# Design review: a minibinder against ribosomal protein bS6

The target is small ribosomal subunit protein bS6 from a Latescibacteria bacterium.

Target sequence: MQRIYEMVVVLDPQLEDEGREAAIGRIKDLLSARGGEVLSVEHWGVRRLAYEIRKRRQGYYILFFFRADGSTIPEFERNLNMDDAVLRHLIIVSEENPTAQEAA

Starting binder sequence: ESLEERVARALREAVAEYRAVYEAEGSNPRERRTMLRMLYAKAKSLLREASGEPPSEYDDDELTEEERRRLLELLGGDAEEYFRAALEEAR

Predicted starting complex, target first:
Amino acid sequence: MQRIYEMVVVLDPQLEDEGREAAIGRIKDLLSARGGEVLSVEHWGVRRLAYEIRKRRQGYYILFFFRADGSTIPEFERNLNMDDAVLRHLIIVSEENPTAQEAA
Amino acid sequence: ESLEERVARALREAVAEYRAVYEAEGSNPRERRTMLRMLYAKAKSLLREASGEPPSEYDDDELTEEERRRLLELLGGDAEEYFRAALEEAR
Repeated sequence: MQRIYEMVVVLDPQLEDEGREAAIGRIKDLLSARGGEVLSVEHWGVRRLAYEIRKRRQGYYILFFFRADGSTIPEFERNLNMDDAVLRHLIIVSEENPTAQEAA
Repeated sequence: ESLEERVARALREAVAEYRAVYEAEGSNPRERRTMLRMLYAKAKSLLREASGEPPSEYDDDELTEEERRRLLELLGGDAEEYFRAALEEAR
């Protein structure tokens, strides 16, 4: 059963616009390969981290809303952990679609 | 190493990982509340894993008082403040 999720992704702040868009594209591809779909992408921008992650003191924060089957999330997370552009990620189930209104 | 010990270690590692992210300077209160809810959902998922249950749906549904108490015990004092703040803000 598919559900809507919220995910915060922290990207390498040294990526330029093209590198960030490429990382977003890889995330979209990972989800669609397993039957999911990114619904929206909201850029929060650069933040200073409390301590270094991979020799970075800052991160570029993006909020994703996506639809996916819950059983696919563990593998999705493993792929994010292997992506050099992704410093960290956090996921929670969402009960709302922020960009679309679903008909009842 | 027992299953419970592995889960407790993984939970402490996740909290440490999350602290760097949500304690970051520049985040506004709404952004921090979203990230705290995500940490709560992750901790709940890990607790269910220790119980031998299937993978969590990564939700922050209400836990029983006993489950909450056990979760806070596994996290230790470092994370307790953050969970209390998240629960209060989610109200």

All structures and binding effects described here are computed predictions, and however reasonable they look, none has been measured.

## Design 1: A20V and E25D

The binder mutations A20V and E25D are together predicted to be neutral. A20, on helix 1, only grazes the target's L49, A50 and Y61, while the larger valine settles against L49 and A50. Loop position 25 makes no lasting contact with either acid in place. Elsewhere, binder Y58 loses its packing with target I73 and I91 and its hydrogen bond to E77, which may cancel the local gain. The starting design remains the current lead.

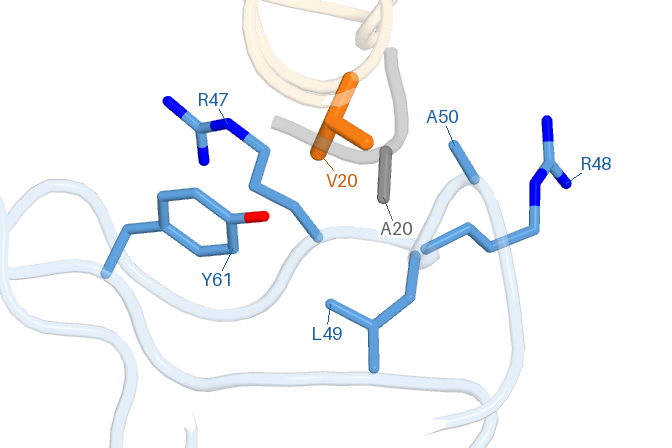
A20V with the old binder overlaid on the new pose, showing the old side chain in gray, the new one in orange and target R47, R48, L49, A50 and Y61 in blue. Only one of the repeated predictions is pictured each time, with dashes for its possible hydrogen bonds; the description keeps to bonds found in a majority of the models.

## Design 2: E23T and E31L

For E23T with E31L, the predicted effect is strongly negative. In the current lead, E23 on helix 1 just brushes target A50, whereas E31 on helix 2 lies against target W44 and forms a salt bridge with R47. The mutant cannot be placed reliably on the target, so its contacts are unknown. Leucine cannot pair with arginine, making E31L the likelier cause, though it is not tested alone. Neither mutation is kept.

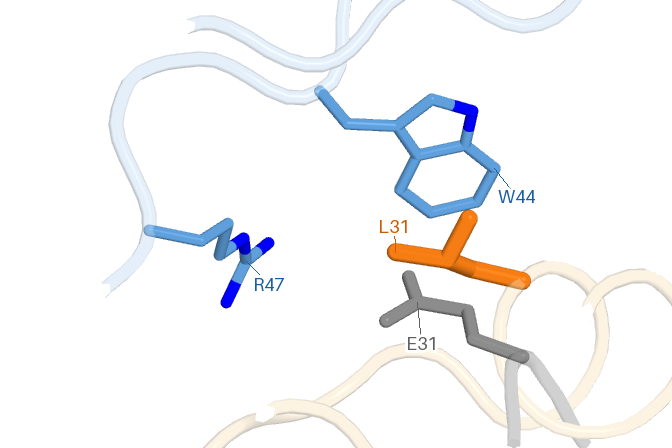
E31L shown with target W44 and R47.

## Design 3: E23V and E31V

Valine at the same positions, E23V and E31V, is predicted to be strongly deleterious. Again no dependable binding mode emerges. Valine lacks the charge and reach that let binder E31 engage target R47 and W44, and its branched side chain is less comfortable in a helix. Either substitution could contribute, and the current lead stands.

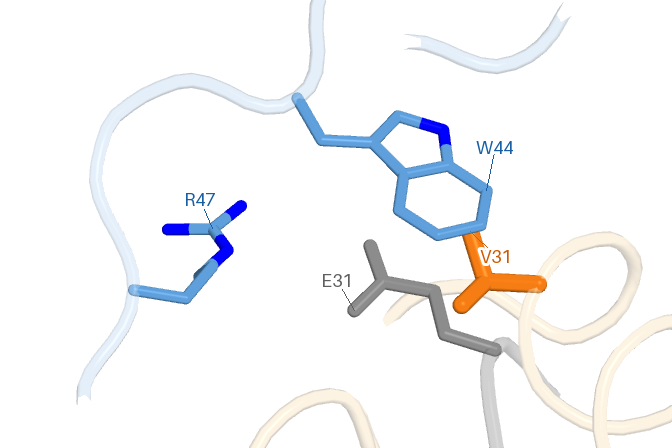
E31V shown with target W44 and R47.

## Design 4: E17D

The single mutation E17D is predicted to be beneficial. E17, on helix 1, rests against target R88 and forms a salt bridge with it. Aspartate preserves both interactions and adds packing and a hydrogen bond with target Y61, although binder A41 loses contact with target I92. Being one methylene shorter appears to put the carboxylate where it can serve both R88 and Y61 on the target's strands. This design becomes the current lead.

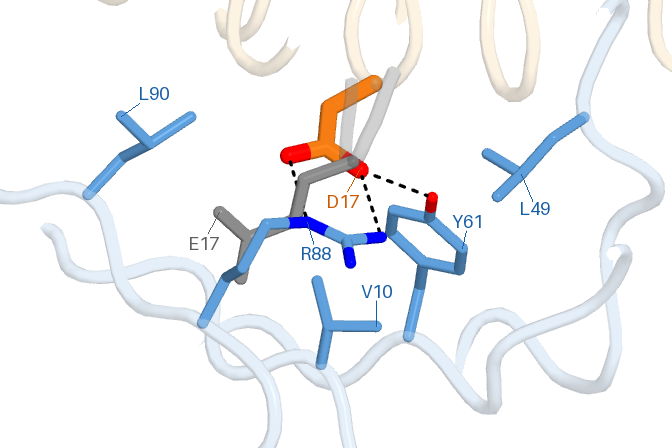
E17D with the old binder overlaid on the new pose, among target V10, L49, Y61, R88 and L90.

## Design 5: E31I and M38T

Combining E31I with M38T has a strongly negative predicted effect. In the current lead, M38 extends from helix 2 across the target's strands, touching E6, M7, V8, L90 and I92. Binder E31 still engages target W44 and R47, despite sitting near the like-charged E42. The mutant has no reliable placement. A short, polar threonine probably cannot cover the surface that methionine does, but designs 2 and 3 also replace E31 and fare similarly, so the cost of M38T is unresolved. Both mutations are dropped.

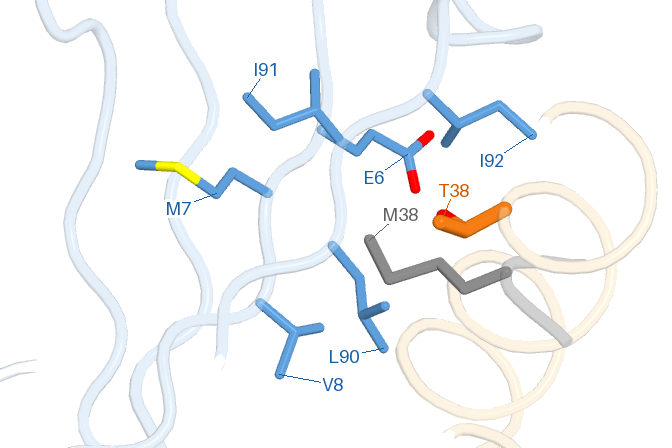
M38T with target E6, M7, V8, L90, I91 and I92.

## Design 6: R19K and A85E

The predicted effect of R19K plus A85E is positive. R19, on helix 1, makes only glancing contact with target A50, and the lysine has no steady partner in this model. Position 85, on helix 4, has none before or after. The contacts do not explain the gain, and neither mutation can be credited individually. Both join E17D in the current lead.

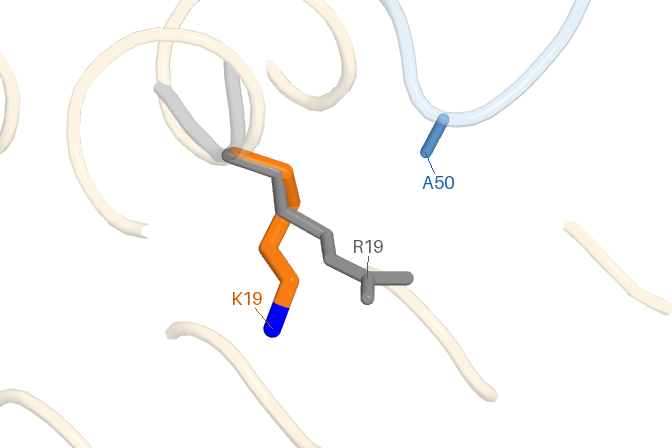
R19K shown with target A50.

## Design 7: D17A

On its own, D17A is predicted to be strongly deleterious. Alanine gives up the hydrogen bond to target Y61 and the salt bridge with R88, and only skims those residues and L90. Nearby, binder E13 loses its salt bridge with target R54 while gaining a backbone hydrogen bond to R88, and binder A16 comes away from target I53. Together with design 4, this suggests that a well-placed carboxylate at position 17 anchors helix 1. The current lead keeps D17.

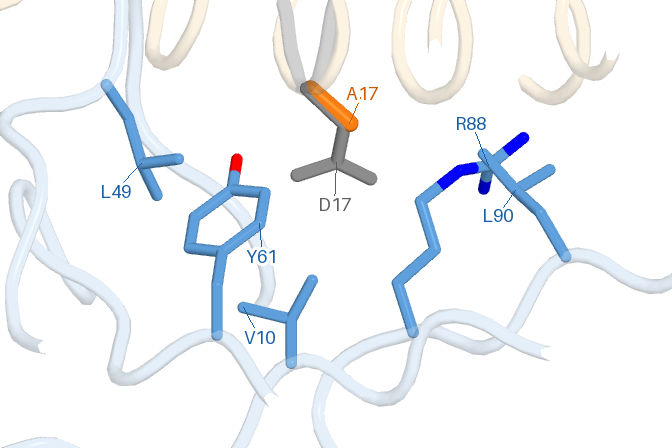
D17A among target V10, L49, Y61, R88 and L90.

## Design 8: R37K

R37K, on helix 2, makes essentially no predicted difference. The arginine forms a salt bridge with target E6, lies against I92 and E95, and hydrogen-bonds to the V93 backbone. Lysine retains the I92 contact and forms its salt bridge with E95 instead. With acidic target residues within reach of either, both long, positive side chains seem to suit this site. The mutation is not carried forward.

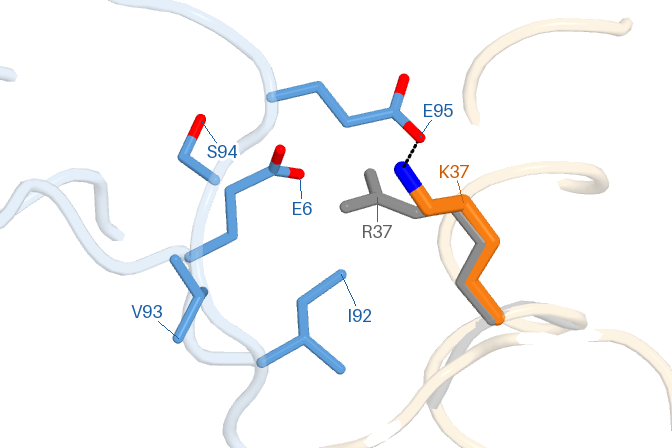
R37K with target E6, I92, V93, S94 and E95.

## Design 9: Y40F and D61P

Together, Y40F and D61P have a strongly positive predicted effect. Position 40, on helix 2, makes no steady target contact in either form. Loop residue D61 has none in the current lead either, but proline rests against target I92.

Other contacts rearrange. Binder T34 gains a hydrogen bond to target E6, and binder R37 moves its salt bridge from target E6 to E95. Binder Y58 recovers a backbone-to-backbone hydrogen bond with target V93 while leaving Y5 and I92. Proline may stiffen the loop and offer I92 a better nonpolar partner, though an indirect contribution from F40 cannot be excluded. Both mutations enter the current lead.

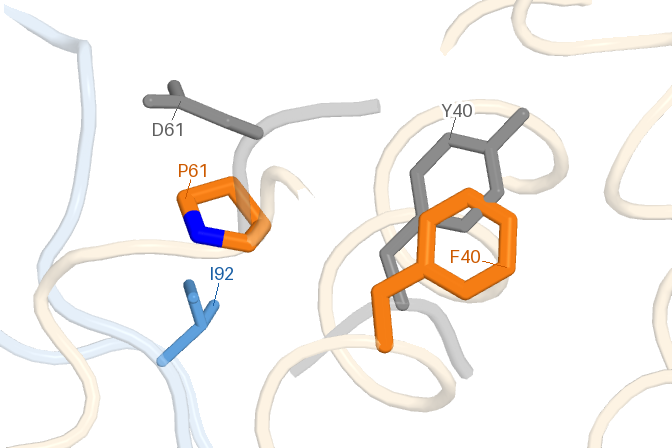
D61P and Y40F shown with target I92.

## Design 10: E31Q and K42I

E31Q and K42I, both on helix 2, are predicted to be strongly deleterious as a pair. Locally, little changes: glutamine still lies against target W44, and isoleucine takes over the lysine's contact with target L90. Glutamine even removes the like-charge encounter with target E42, and the current lead has no salt bridge from E31 to target R47 to lose. The losses are farther away, where binder Y58 separates from target E77 and binder P61 from target I92. A loosened loop may explain the result, but it cannot be traced to either mutation, and neither is kept.

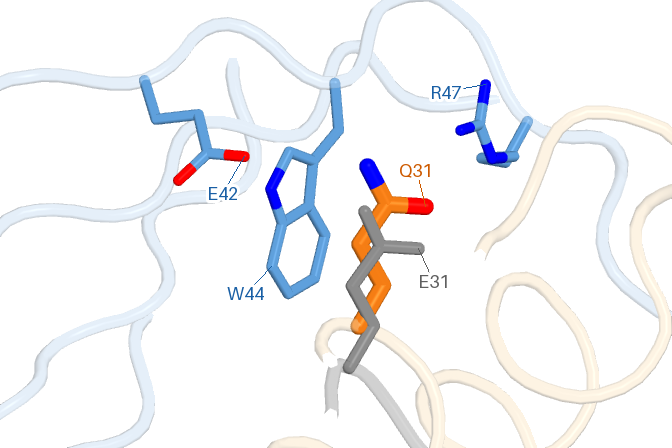
E31Q with target E42, W44 and R47.

## Design 11: A20Y and V21M

With A20Y and V21M on helix 1, the predicted effect is strongly negative. Tyrosine keeps the alanine's contact with target L49 and adds packing and a hydrogen bond with R57. Methionine stays on target Y61 but exchanges the valine's W44 contact for R88. The binder shifts, so that its R12 loses a backbone hydrogen bond to target Y51 and its E13 leaves target I53 and R54. The added bulk probably displaces helix 1, costing more than the new contacts return. The current lead is unchanged.

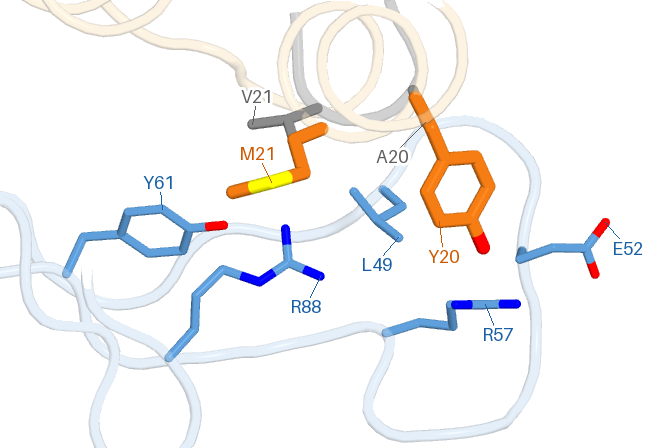
A20Y and V21M with the old binder overlaid on the new pose, near target L49, E52, R57, Y61 and R88.

## Design 12: A20G and T34P

Pairing A20G with T34P is predicted to be highly deleterious. In the current lead, A20 touches target L49 and T34 hydrogen-bonds to target E6, while the mutant yields no trustworthy complex. Glycine removes the contacting methyl group and proline removes the hydroxyl. Both also tend to destabilize helices, so either could be responsible. Both are discarded.

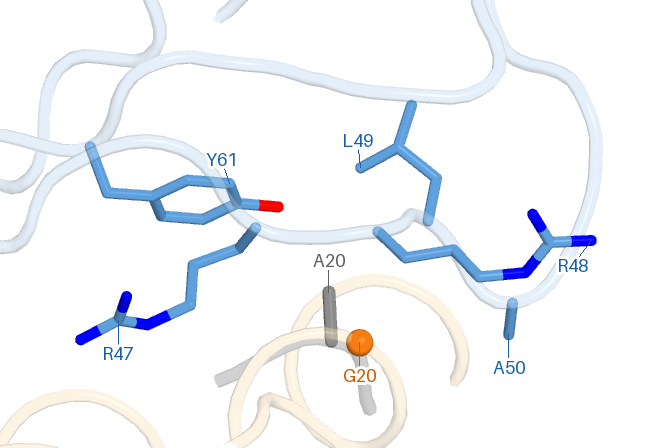
A20G with target R47, R48, L49, A50 and Y61.

## Design 13: A16W and R33Y

A16W and R33Y produce a large negative predicted effect. Binder A16 fits against target Y51 and I53 and makes a backbone hydrogen bond to Y51. Tryptophan touches A50 and Y51 but lacks that bond. Binder R12 also loses its bond to target Y51, and binder E13 its contacts with target I53 and R54, suggesting that the large ring crowds this target loop. On helix 2, tyrosine replaces R33's salt bridge to target E95 with a hydrogen bond. Gains elsewhere, including a salt bridge from binder R37 to target E6, apparently do not compensate, and the current lead stays.

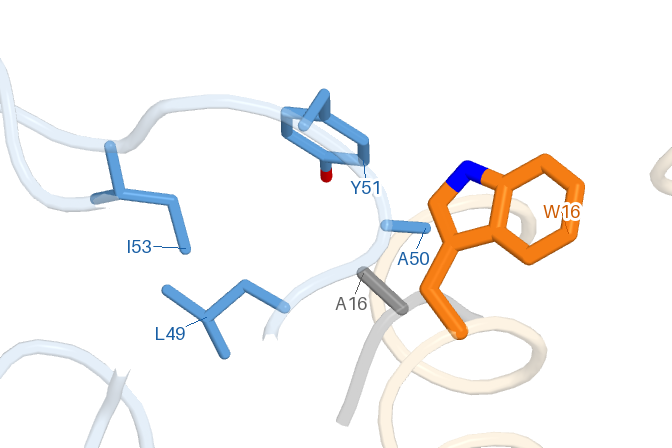
A16W beside target L49, A50, Y51 and I53.

## Design 14: E13D and E57I

The design carrying E13D and E57I is predicted to be strongly deleterious. Binder E13 lies along target I53 and R88 and forms a salt bridge with R54, but aspartate holds none of these contacts. In the binder's loop, E57I trades a salt bridge with target R3 for faint contact with I91 and V93. The pose moves, and binder R12, A16 and D17 also lose interactions. Shorter reach at 13 and lost charge at 57 are both plausible causes. Neither mutation is adopted.

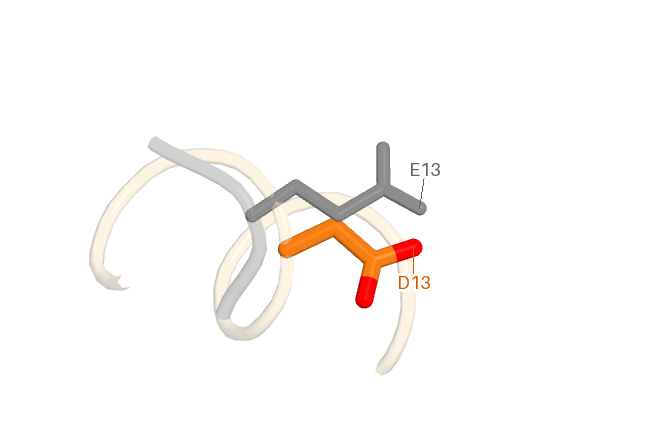
E13D with the old binder overlaid on the new pose and no target residue near enough to draw.

## Design 15: A16W and T34H

When A16W is paired with T34H, the predicted effect is strongly negative. Histidine keeps the threonine's hydrogen bond to target E6 and adds packing with W44, L63 and F65. Tryptophan behaves as in design 13, touching target A50 and Y51 while binder R12 and E13 let go of that loop. The repeated pattern points toward A16W, although T34H alone remains untested. The current lead is retained.

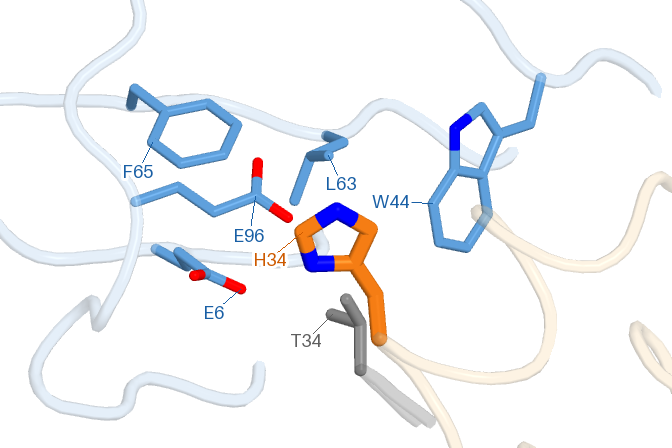
T34H among target E6, W44, L63, F65 and E96.

## Design 16: A14E and A79S

A14E with A79S is predicted to be highly deleterious. A14, on helix 1, scarcely reaches target L90, while glutamate forms a salt bridge with target R88. On helix 4, serine loses the contact that A79 makes with target Y51. Binder E13 also leaves target I53, and binder A16 and T34 lose their hydrogen bonds to target Y51 and E6, respectively. The new acid may compete with binder D17 for target R88, or the polar serine may suit the tyrosine ring poorly. Neither mutation is kept.

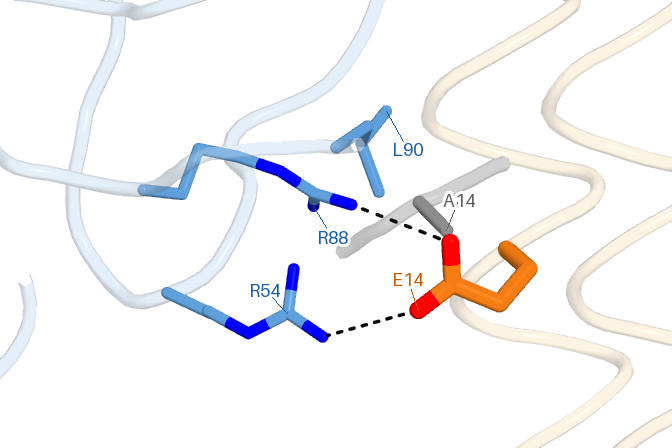
A14E shown with target R54, R88 and L90.

## What the predictions favor against bS6

The best design overall is design 9, which carries E17D, R19K, Y40F, D61P and A85E. Its predicted improvement over the start is large, and its interface is modelled with confidence.

Final binder sequence: ESLEERVARALREAVADYKAVYEAEGSNPRERRTMLRMLFAKAKSLLREASGEPPSEYDDPELTEEERRRLLELLGGDAEEYFREALEEAR

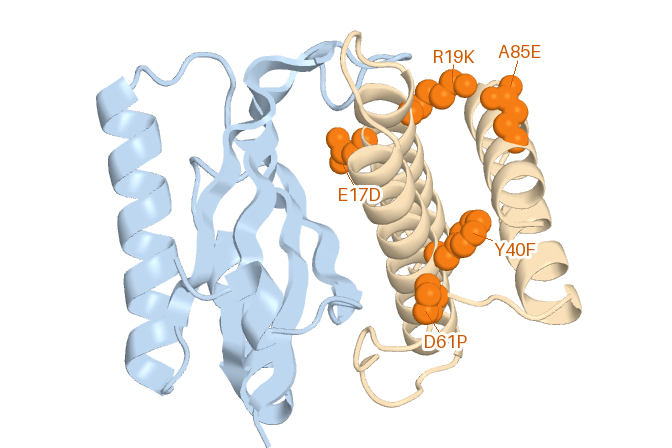
The final complex, with the target in pale blue, the binder in pale orange and side chains that differ from the start as orange spheres.

On binder helix 1, the predictions most clearly favor aspartate at 17, bridging target Y61 and R88. Glutamate does less well there, and alanine far less well. Paired mutations suggest keeping the longer acid E13 for target R54, alanine at 16 against target Y51 and I53, and compact nonpolar residues at 20 and 21 for target L49, W44 and Y61. On helix 4, D78, A79 and Y82 also cover target Y51.

On helix 2, the favored design lays the flexible, hydrophobic M35 and M38 across the target's strands around V8. Binder T34 offers a hydrogen bond to target E6, and binder R33 and R37 offer positive charge to target E95, with lysine doing about as well at 37. Binder E31 is best retained beside target W44, since every design replacing it fares far worse, though always with a second mutation.

In the binder's loop, the models favor the acids E57 and D59 near target R3, Y58 hydrogen-bonded to target E77 and the V93 backbone, and P61 against target I92, introduced together with F40.

The predictions argue against bulky residues where helix 1 meets the target loop, and against glycine or proline within the contacting helices. They also caution against adding a local contact at the expense of existing ones, particularly those to target Y51, I53 and R54.